The target was a bacterial NIPSNAP family protein.

Target sequence: MIVDVRTYDIVPRKMKTYLSLFEEYALPVLRDYIGEPLGYFVVEHGTLNQVVHMWGYESLADLEEKRQAREADPRWDEYLSKSEGLVASQNNKLCRPTNWSSVK

Starting nanobody, numbered sequentially along the chain: QWQLVESGGGLVQAGGSLRLSCTASGFIFRLSSIGWYRQTAGNEREWVAFINPNDLIKYADSVEGRFTISRDNAKNTVYLQMNSLKPEDTAVYYCAAKEVYSRSGITREYWGQGTPVTVSS

Co-folded model of the target and the binder:
């Protein structure tokens, strides 16, 4: 398994809007192509207006294949349009779990 | 090369049916997400239905229950069966294909020229 750990900075005062649009428009599409997130968290202390979320894939090839399939789905274009301007910045880390990780 | 040709449009009375066809050239057909879009005068194209290589099928809310998309890989053809047609279904209908698999990371998108559908009251 590889894990894509994503960190998004959400525009201040837009967190509720972002989470609502994600749940309504993004999550059904992600479930059809990728599955459930390993975790999806709003940061309450530390860096405000931030979400941290993680997604599992079997391999880099699996990740690439699933993302291309998702991006070819017109529902994903609809989500991107409705959520335009809500994510101020983002980064990710592609990780391999340790042998003692509960996720592996 | 990819070429998409729509057919089956025309004039039909409300409550009637039409079957649209979209024929593709090339092996990419089996590995593509194929969709139907429509455009009314003065508006942007809107998504209507799609089918992906794994036979995941989805419809826009406005047509669900009335339209059925299907695929015949042997004929490189996608169909849109449109039943219980309403005047608001009047549009130019376009077929489009997006490659689902790409080793280069470049996703190609192809569009047909469109087939007009008119639903009279």
């Amino acid at each position: 398994m590889i894990v894509d750990v994503r960190t998004y900075d959400i525009v201040p005062r837009k967190m509720k809007t972002y989470l609502s649009l994600f749940e309504e428009y993004a999550l059904p599409v992600l479930r059809d192509y990728i599955g459930e997130p390993l975790g999806y968290f709003v940061v309450e202390h530390g860096t405000l207006n931030q979400v941290v979320h993680m997604w599992g894939y079997e391999s880099l090839a699996d990740l690439e294949e699933k993302r291309q399939a998702r991006e070819a789905d017109p529902r994903w274009d609809e989500y991107l349009s409705k959520s335009e301007g809500l994510v101020a910045s983002q980064n990710n880390k592609l990780c391999r779990p340790t042998n003692w990780s509960s996720v592996k | 090369q990819w070429q998409l040709v729509e057919s089956g449009g025309g004039l039909v009375q409300a409550g009637g049916s039409l079957r649209l066809s979209c024929t593709a050239s090339g092996f990419i057909f089996r590995l593509s997400s194929i969709g139907w879009y429509r455009q009314t005068a003065g508006n942007e194209r809107e998504w209507v239905a799609f089918i992906n290589p794994n036979d995941l099928i989805k419809y826009a809310d406005s047509v669900e229950g009335r339209f059925t998309i299907s695929r015949d890989n042997a004929k490189n053809t996608v169909y849109l069966q449109m039943n219980s047609l309403k005047p608001e279904d009047t549009a130019v209908y376009y077929c489009a294909a997006k490659e689902v698999y790409s080793r280069s990371g470049i996703t190609r998108e192809y569009w047909g020229q469109g087939t007009p559908v008119t639903v009279s009251s």

All structures and binding effects here came from computation, and none was measured in an experiment.

The first mutant combined L56D in CDR2 with Y101K in CDR3. The binder's L56 had packed against target D32 and Y33, while Y101 had only grazed target E65 and Q68. This variant was predicted to bind far worse than the start and was dropped. It had no reliable docked position. Replacing a hydrophobic contact with a carboxylate beside the acidic D32 was a plausible cause, though Y101K may have contributed.

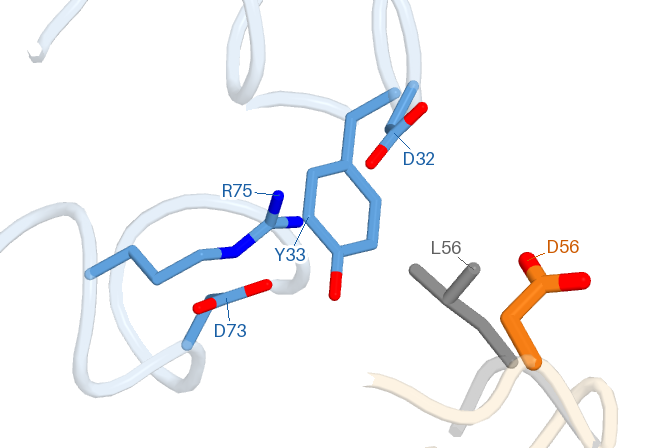
L56D near target D32, Y33, D73 and R75, with the old side chain in gray, the new one in orange and target residues in blue. The close-ups each come from a single predicted structure, whose polar contacts are dashed; the text counts only contacts that most of the models share.

G105Y replaced a CDR3 glycine that had brushed target Q68. Predicted affinity slipped, so the starting sequence remained the working design. The tyrosine found no steady partner, although the binder's Y101 gained a backbone hydrogen bond to Q68. The contacts did not explain the loss, but the loop may have needed glycine's backbone freedom.

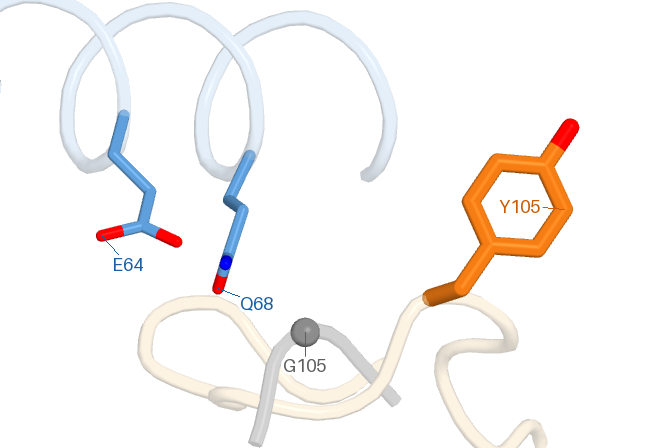
G105Y with target E64 and Q68.

K58W changed a CDR2 lysine that had formed a salt bridge with target D32 and lain against target R75, despite their like charges. The modelled effect on binding was strongly unfavorable, and the lysine stayed. The mutant could not be placed on the target with confidence. Any relief of repulsion from R75 was probably outweighed by the lost salt bridge or the bulk of the indole.

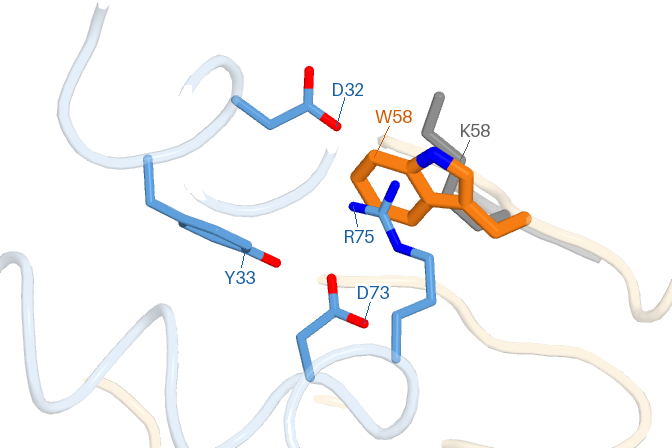
K58W with target D32, Y33, D73 and R75.

The next mutant paired F50Y with K58W, both in CDR2. F50 had rested on target D73 and P74, and K58 had engaged target D32 and R75. Against the working design, the pair was predicted to be far worse and was discarded. Again no credible complex emerged. Since K58W had done the same alone, this said little about the tyrosine.

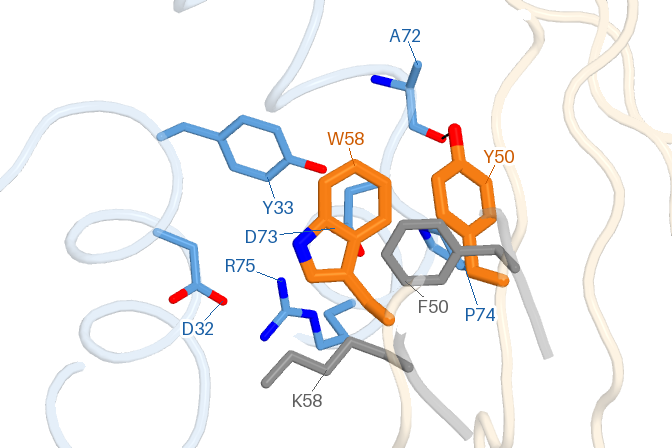
F50Y and K58W with target residues including D32, D73, P74 and R75.

N52S and L56S shortened two CDR2 side chains. N52 had hydrogen-bonded to target Y33, and L56 had covered target D32 and Y33. The double serine variant was rejected, with much weaker predicted binding. Its placement was too uncertain to read contacts from. Serine may have been too short to replace either interaction, and both mutants that removed L56 had now fared badly, though neither isolated it.

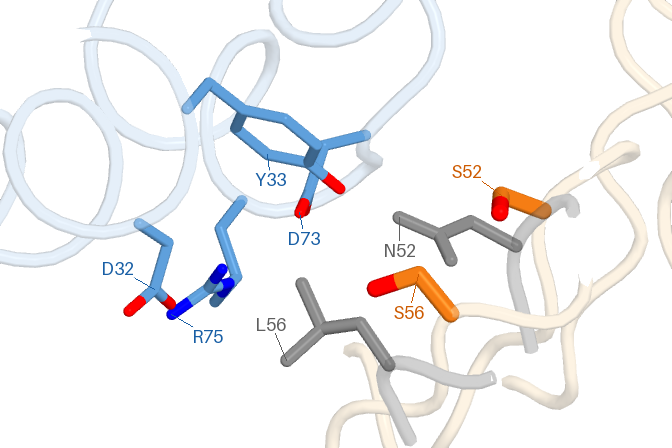
L56S and N52S with target D32, Y33, D73 and R75.

I28T and I34M altered two CDR1 residues that had no stable contact with the target. With these substitutions, computed affinity was roughly preserved, and the working design stayed as it was. Neither new side chain engaged the target, which probably explained the indifference.

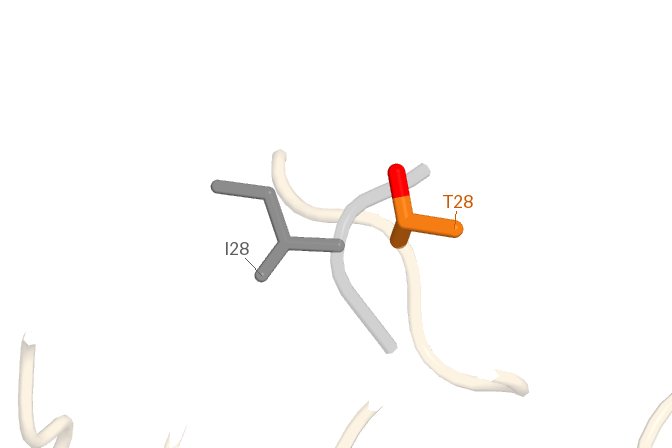
I28T, with no target residue close enough to draw.

S33M in CDR1 came with Y101N in CDR3. S33 had sat against target A72 and hydrogen-bonded to its backbone, whereas Y101 had only skimmed target E65 and Q68. The predicted effect was favorable, and this mutant became the working design. M33 gave up the hydrogen bond but spread across target A72, D73 and P74. N101 made a backbone hydrogen bond to Q68, and the binder's F50 added packing on target R75. A longer nonpolar side chain plausibly suited the alanine and proline surface, but the gain could not be assigned to either substitution alone.

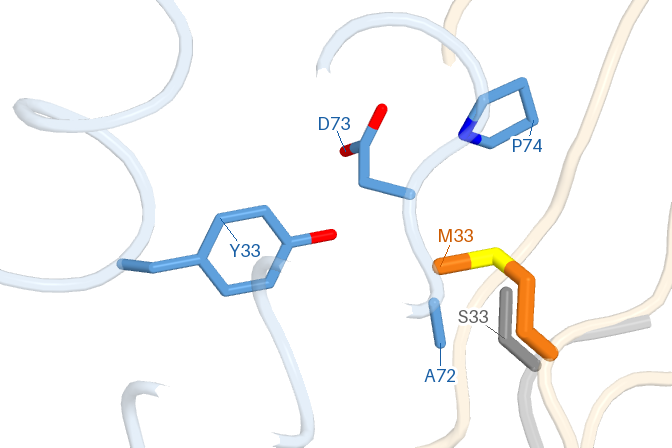
S33M with target Y33, A72, D73 and P74.

N52H and G105L were then made together, replacing the CDR2 asparagine bonded to target Y33 and the CDR3 glycine at the edge of target Q68. Compared with the new working design, the mutant was predicted to bind worse and was set aside. H52 leaned on target Y33 and A69 without the hydrogen bond, and L105 made no lasting contact. Elsewhere, binder F50 lost its packing on target R75, and binder E109 no longer sat near the like-charged target D77. The missing hydrogen bond, the loss of glycine again, or both could have been responsible.

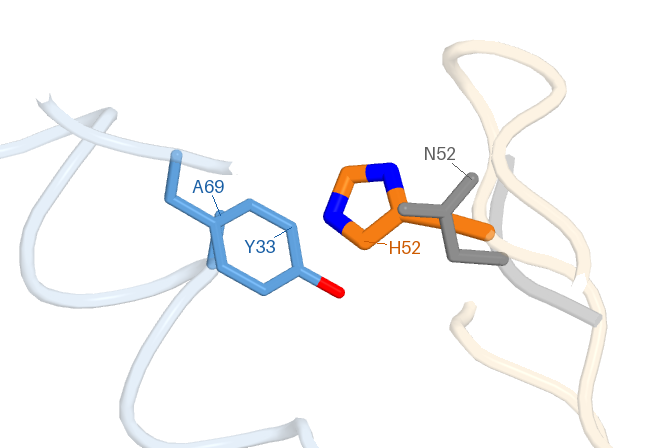
N52H with target Y33 and A69.

F50R was tested alongside S102N. The F50 ring had lain across target D73, P74 and R75, and S102 in CDR3 had made a backbone hydrogen bond to target Q68. This variant was expected to bind far worse and was not kept. No dependable binding mode was found. Arginine would have put a positive charge near R75 in place of a flat nonpolar ring, a likely problem, although S102N was not tested separately.

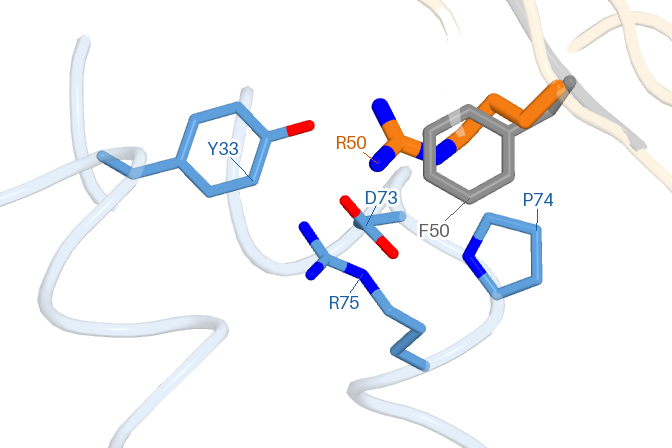
F50R laid onto the earlier design's pose, with target Y33, D73, P74 and R75.

Another mutant carried M33G and K98M. M33 had spanned target A72 to P74, while K98 in CDR3 had touched A72 and formed a salt bridge with target D77. Predicted affinity fell sharply, and neither substitution was retained. The model could not settle on a complex, perhaps because a packing surface and a charge pair had been removed at once.

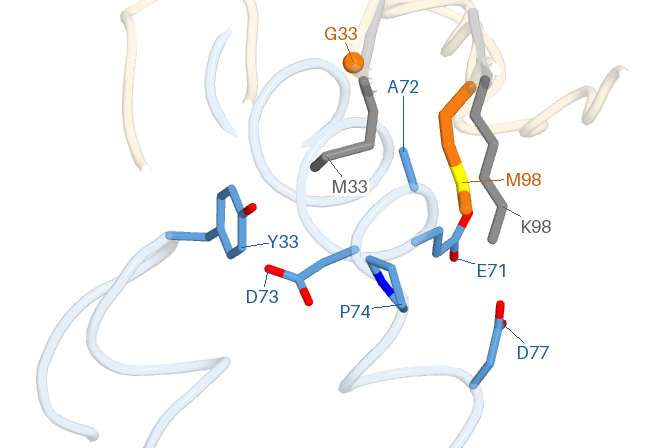
M33G and K98M laid onto the earlier design's pose, with target residues including A72, D73, P74 and D77.

F50N, made alone, replaced the CDR2 ring that had covered target D73, P74 and R75. Its computed effect was highly unfavorable, so phenylalanine stayed. There was no trustworthy docked structure, but here the loss belonged to a single position. A small polar amide presumably could not supply the broad face that an aromatic ring offers to a proline.

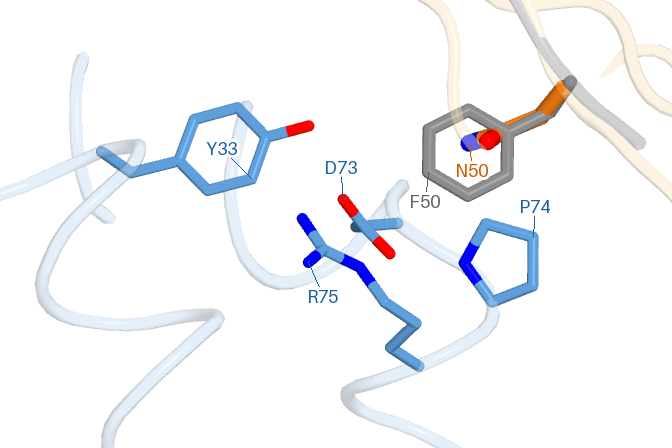
F50N laid onto the earlier design's pose, with target Y33, D73, P74 and R75.

N101H and T107L both fell in CDR3. N101 had made a backbone hydrogen bond to target Q68, and T107 had lacked a consistent target contact. Relative to the working design, the pair was predicted to bind better, and both were carried forward. H101 hydrogen-bonded to Q68, while L107 packed against the same residue. Glutamine offers both a polar amide and a short aliphatic stretch, so the two may have complemented each other, though their shares were not separated.

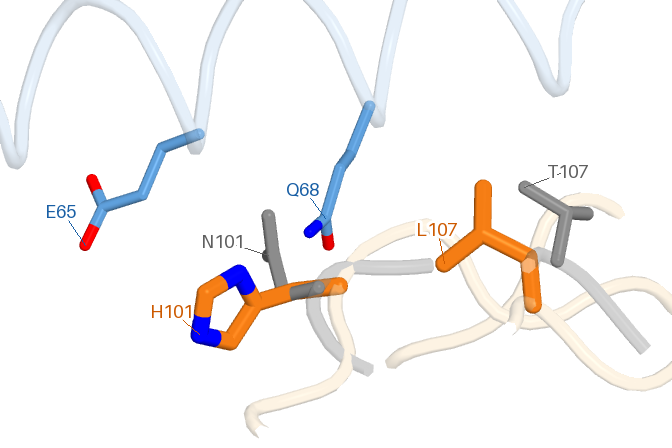
N101H and T107L with target E65 and Q68.

M33L revisited CDR1, where the methionine in this working design had contacted target A72 and D73. The variant was a keeper, with better predicted binding, and became the working design. Leucine packed on target D73 and P74, shifting the contact toward the proline. Its branched, less flexible side chain may have fitted there at a lower cost in conformational freedom.

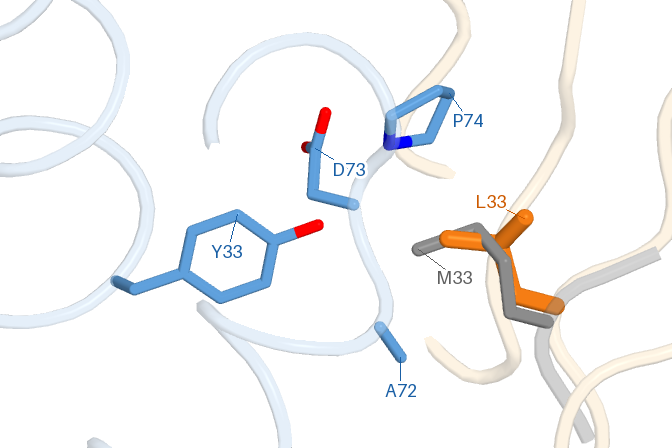
M33L with target Y33, A72, D73 and P74.

R103P replaced a CDR3 arginine that had no regular partner on the target. Modelled affinity was about unchanged, and the substitution was not adopted. Proline made only glancing contact with target E64. The position apparently contributed little and tolerated a more constrained backbone.

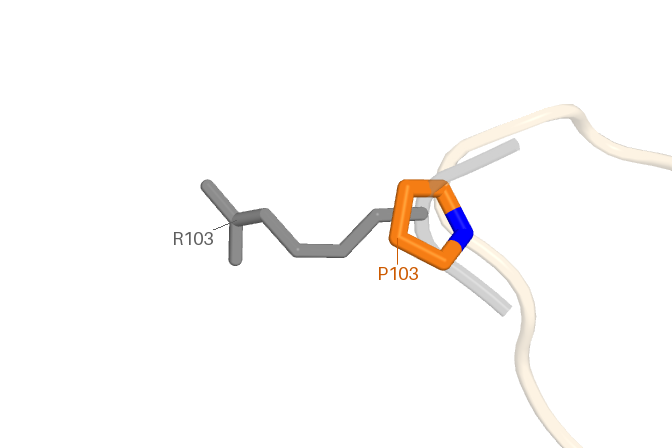
R103P, with no target residue near enough to be shown.

F50A was combined with V100W. F50 had packed along target D73 to R75, and V100 in CDR3 had nestled against target A69, with a hydrogen bond between their backbones. The predicted effect was very unfavorable, and the mutant was dropped. It gave no convincing orientation on the target. Losing the ring fitted the earlier F50N result. Tryptophan might also have crowded A69, but that could not be judged separately.

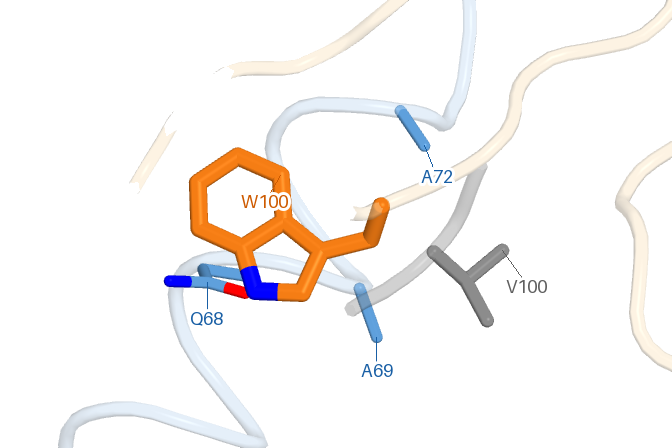
V100W laid onto the earlier design's pose, with target Q68, A69 and A72.

F50Y was tried again, now with S102T. F50 had covered target D73, P74 and R75, and S102 had held its backbone hydrogen bond to target Q68. Against the working design, predicted binding was far worse, and neither substitution was kept. Y50 hydrogen-bonded to D73 and R75 and still packed on D73 and P74, but no longer on R75. T102 only grazed Q68. The binder also lost the hydrogen bonds from V100 to target A69 and from H101 to Q68, although its L107 gained contact with target A72. The new polar contacts apparently did not make up for the loosened CDR3, which either substitution could have caused.

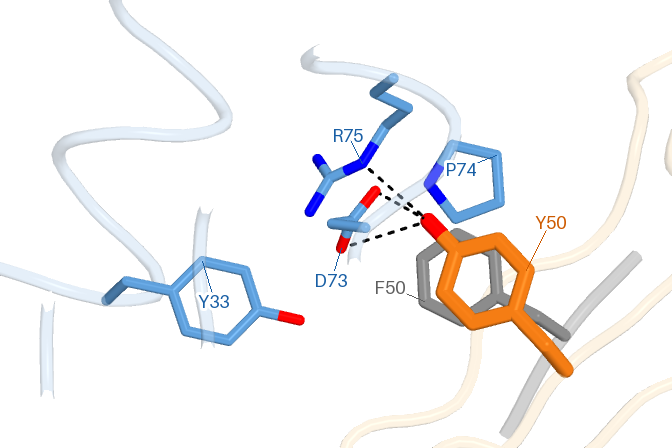
F50Y with target Y33, D73, P74 and R75.

The best design overall was the M33L mutant, which differed from the start by S33L, Y101H and T107L. It was predicted to bind far better than the starting nanobody, with moderate confidence in the modelled interface.

Final sequence: QWQLVESGGGLVQAGGSLRLSCTASGFIFRLSLIGWYRQTAGNEREWVAFINPNDLIKYADSVEGRFTISRDNAKNTVYLQMNSLKPEDTAVYYCAAKEVHSRSGILREYWGQGTPVTVSS

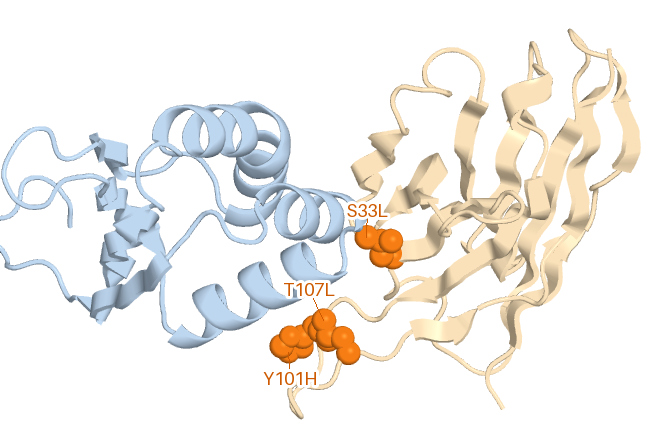
The whole final complex, with the target in pale blue, the binder in pale orange and the side chains that differ from the start as orange spheres.

Taken together, the predictions favored nonpolar coverage of the target's D73 to R75 stretch, centered on P74. On the binder, that meant leucine at 33 and phenylalanine at 50, beside the unvaried framework W47, which also hydrogen-bonded to target E78 in the final model. At target D32 and Y33, they favored keeping the binder's N52 as a hydrogen-bond partner, L56 for packing and K58 for the salt bridge. At target Q68 and A69, they favored a CDR3 that combined hydrogen bonds from V100, H101 and S102 with packing from V100 and L107. Binder K98 still rested on target A72, though its salt bridge to D77 was absent from the final model.

The clearest things to avoid, each predicted from a single substitution, were a small polar residue at binder position 50, tryptophan at 58 and tyrosine in place of G105. Every mutant that replaced F50 fared far worse, even with tyrosine. The evidence against glycine at 33, or against changing N52, L56, K98, V100 or S102, came only from double mutants and was less specific.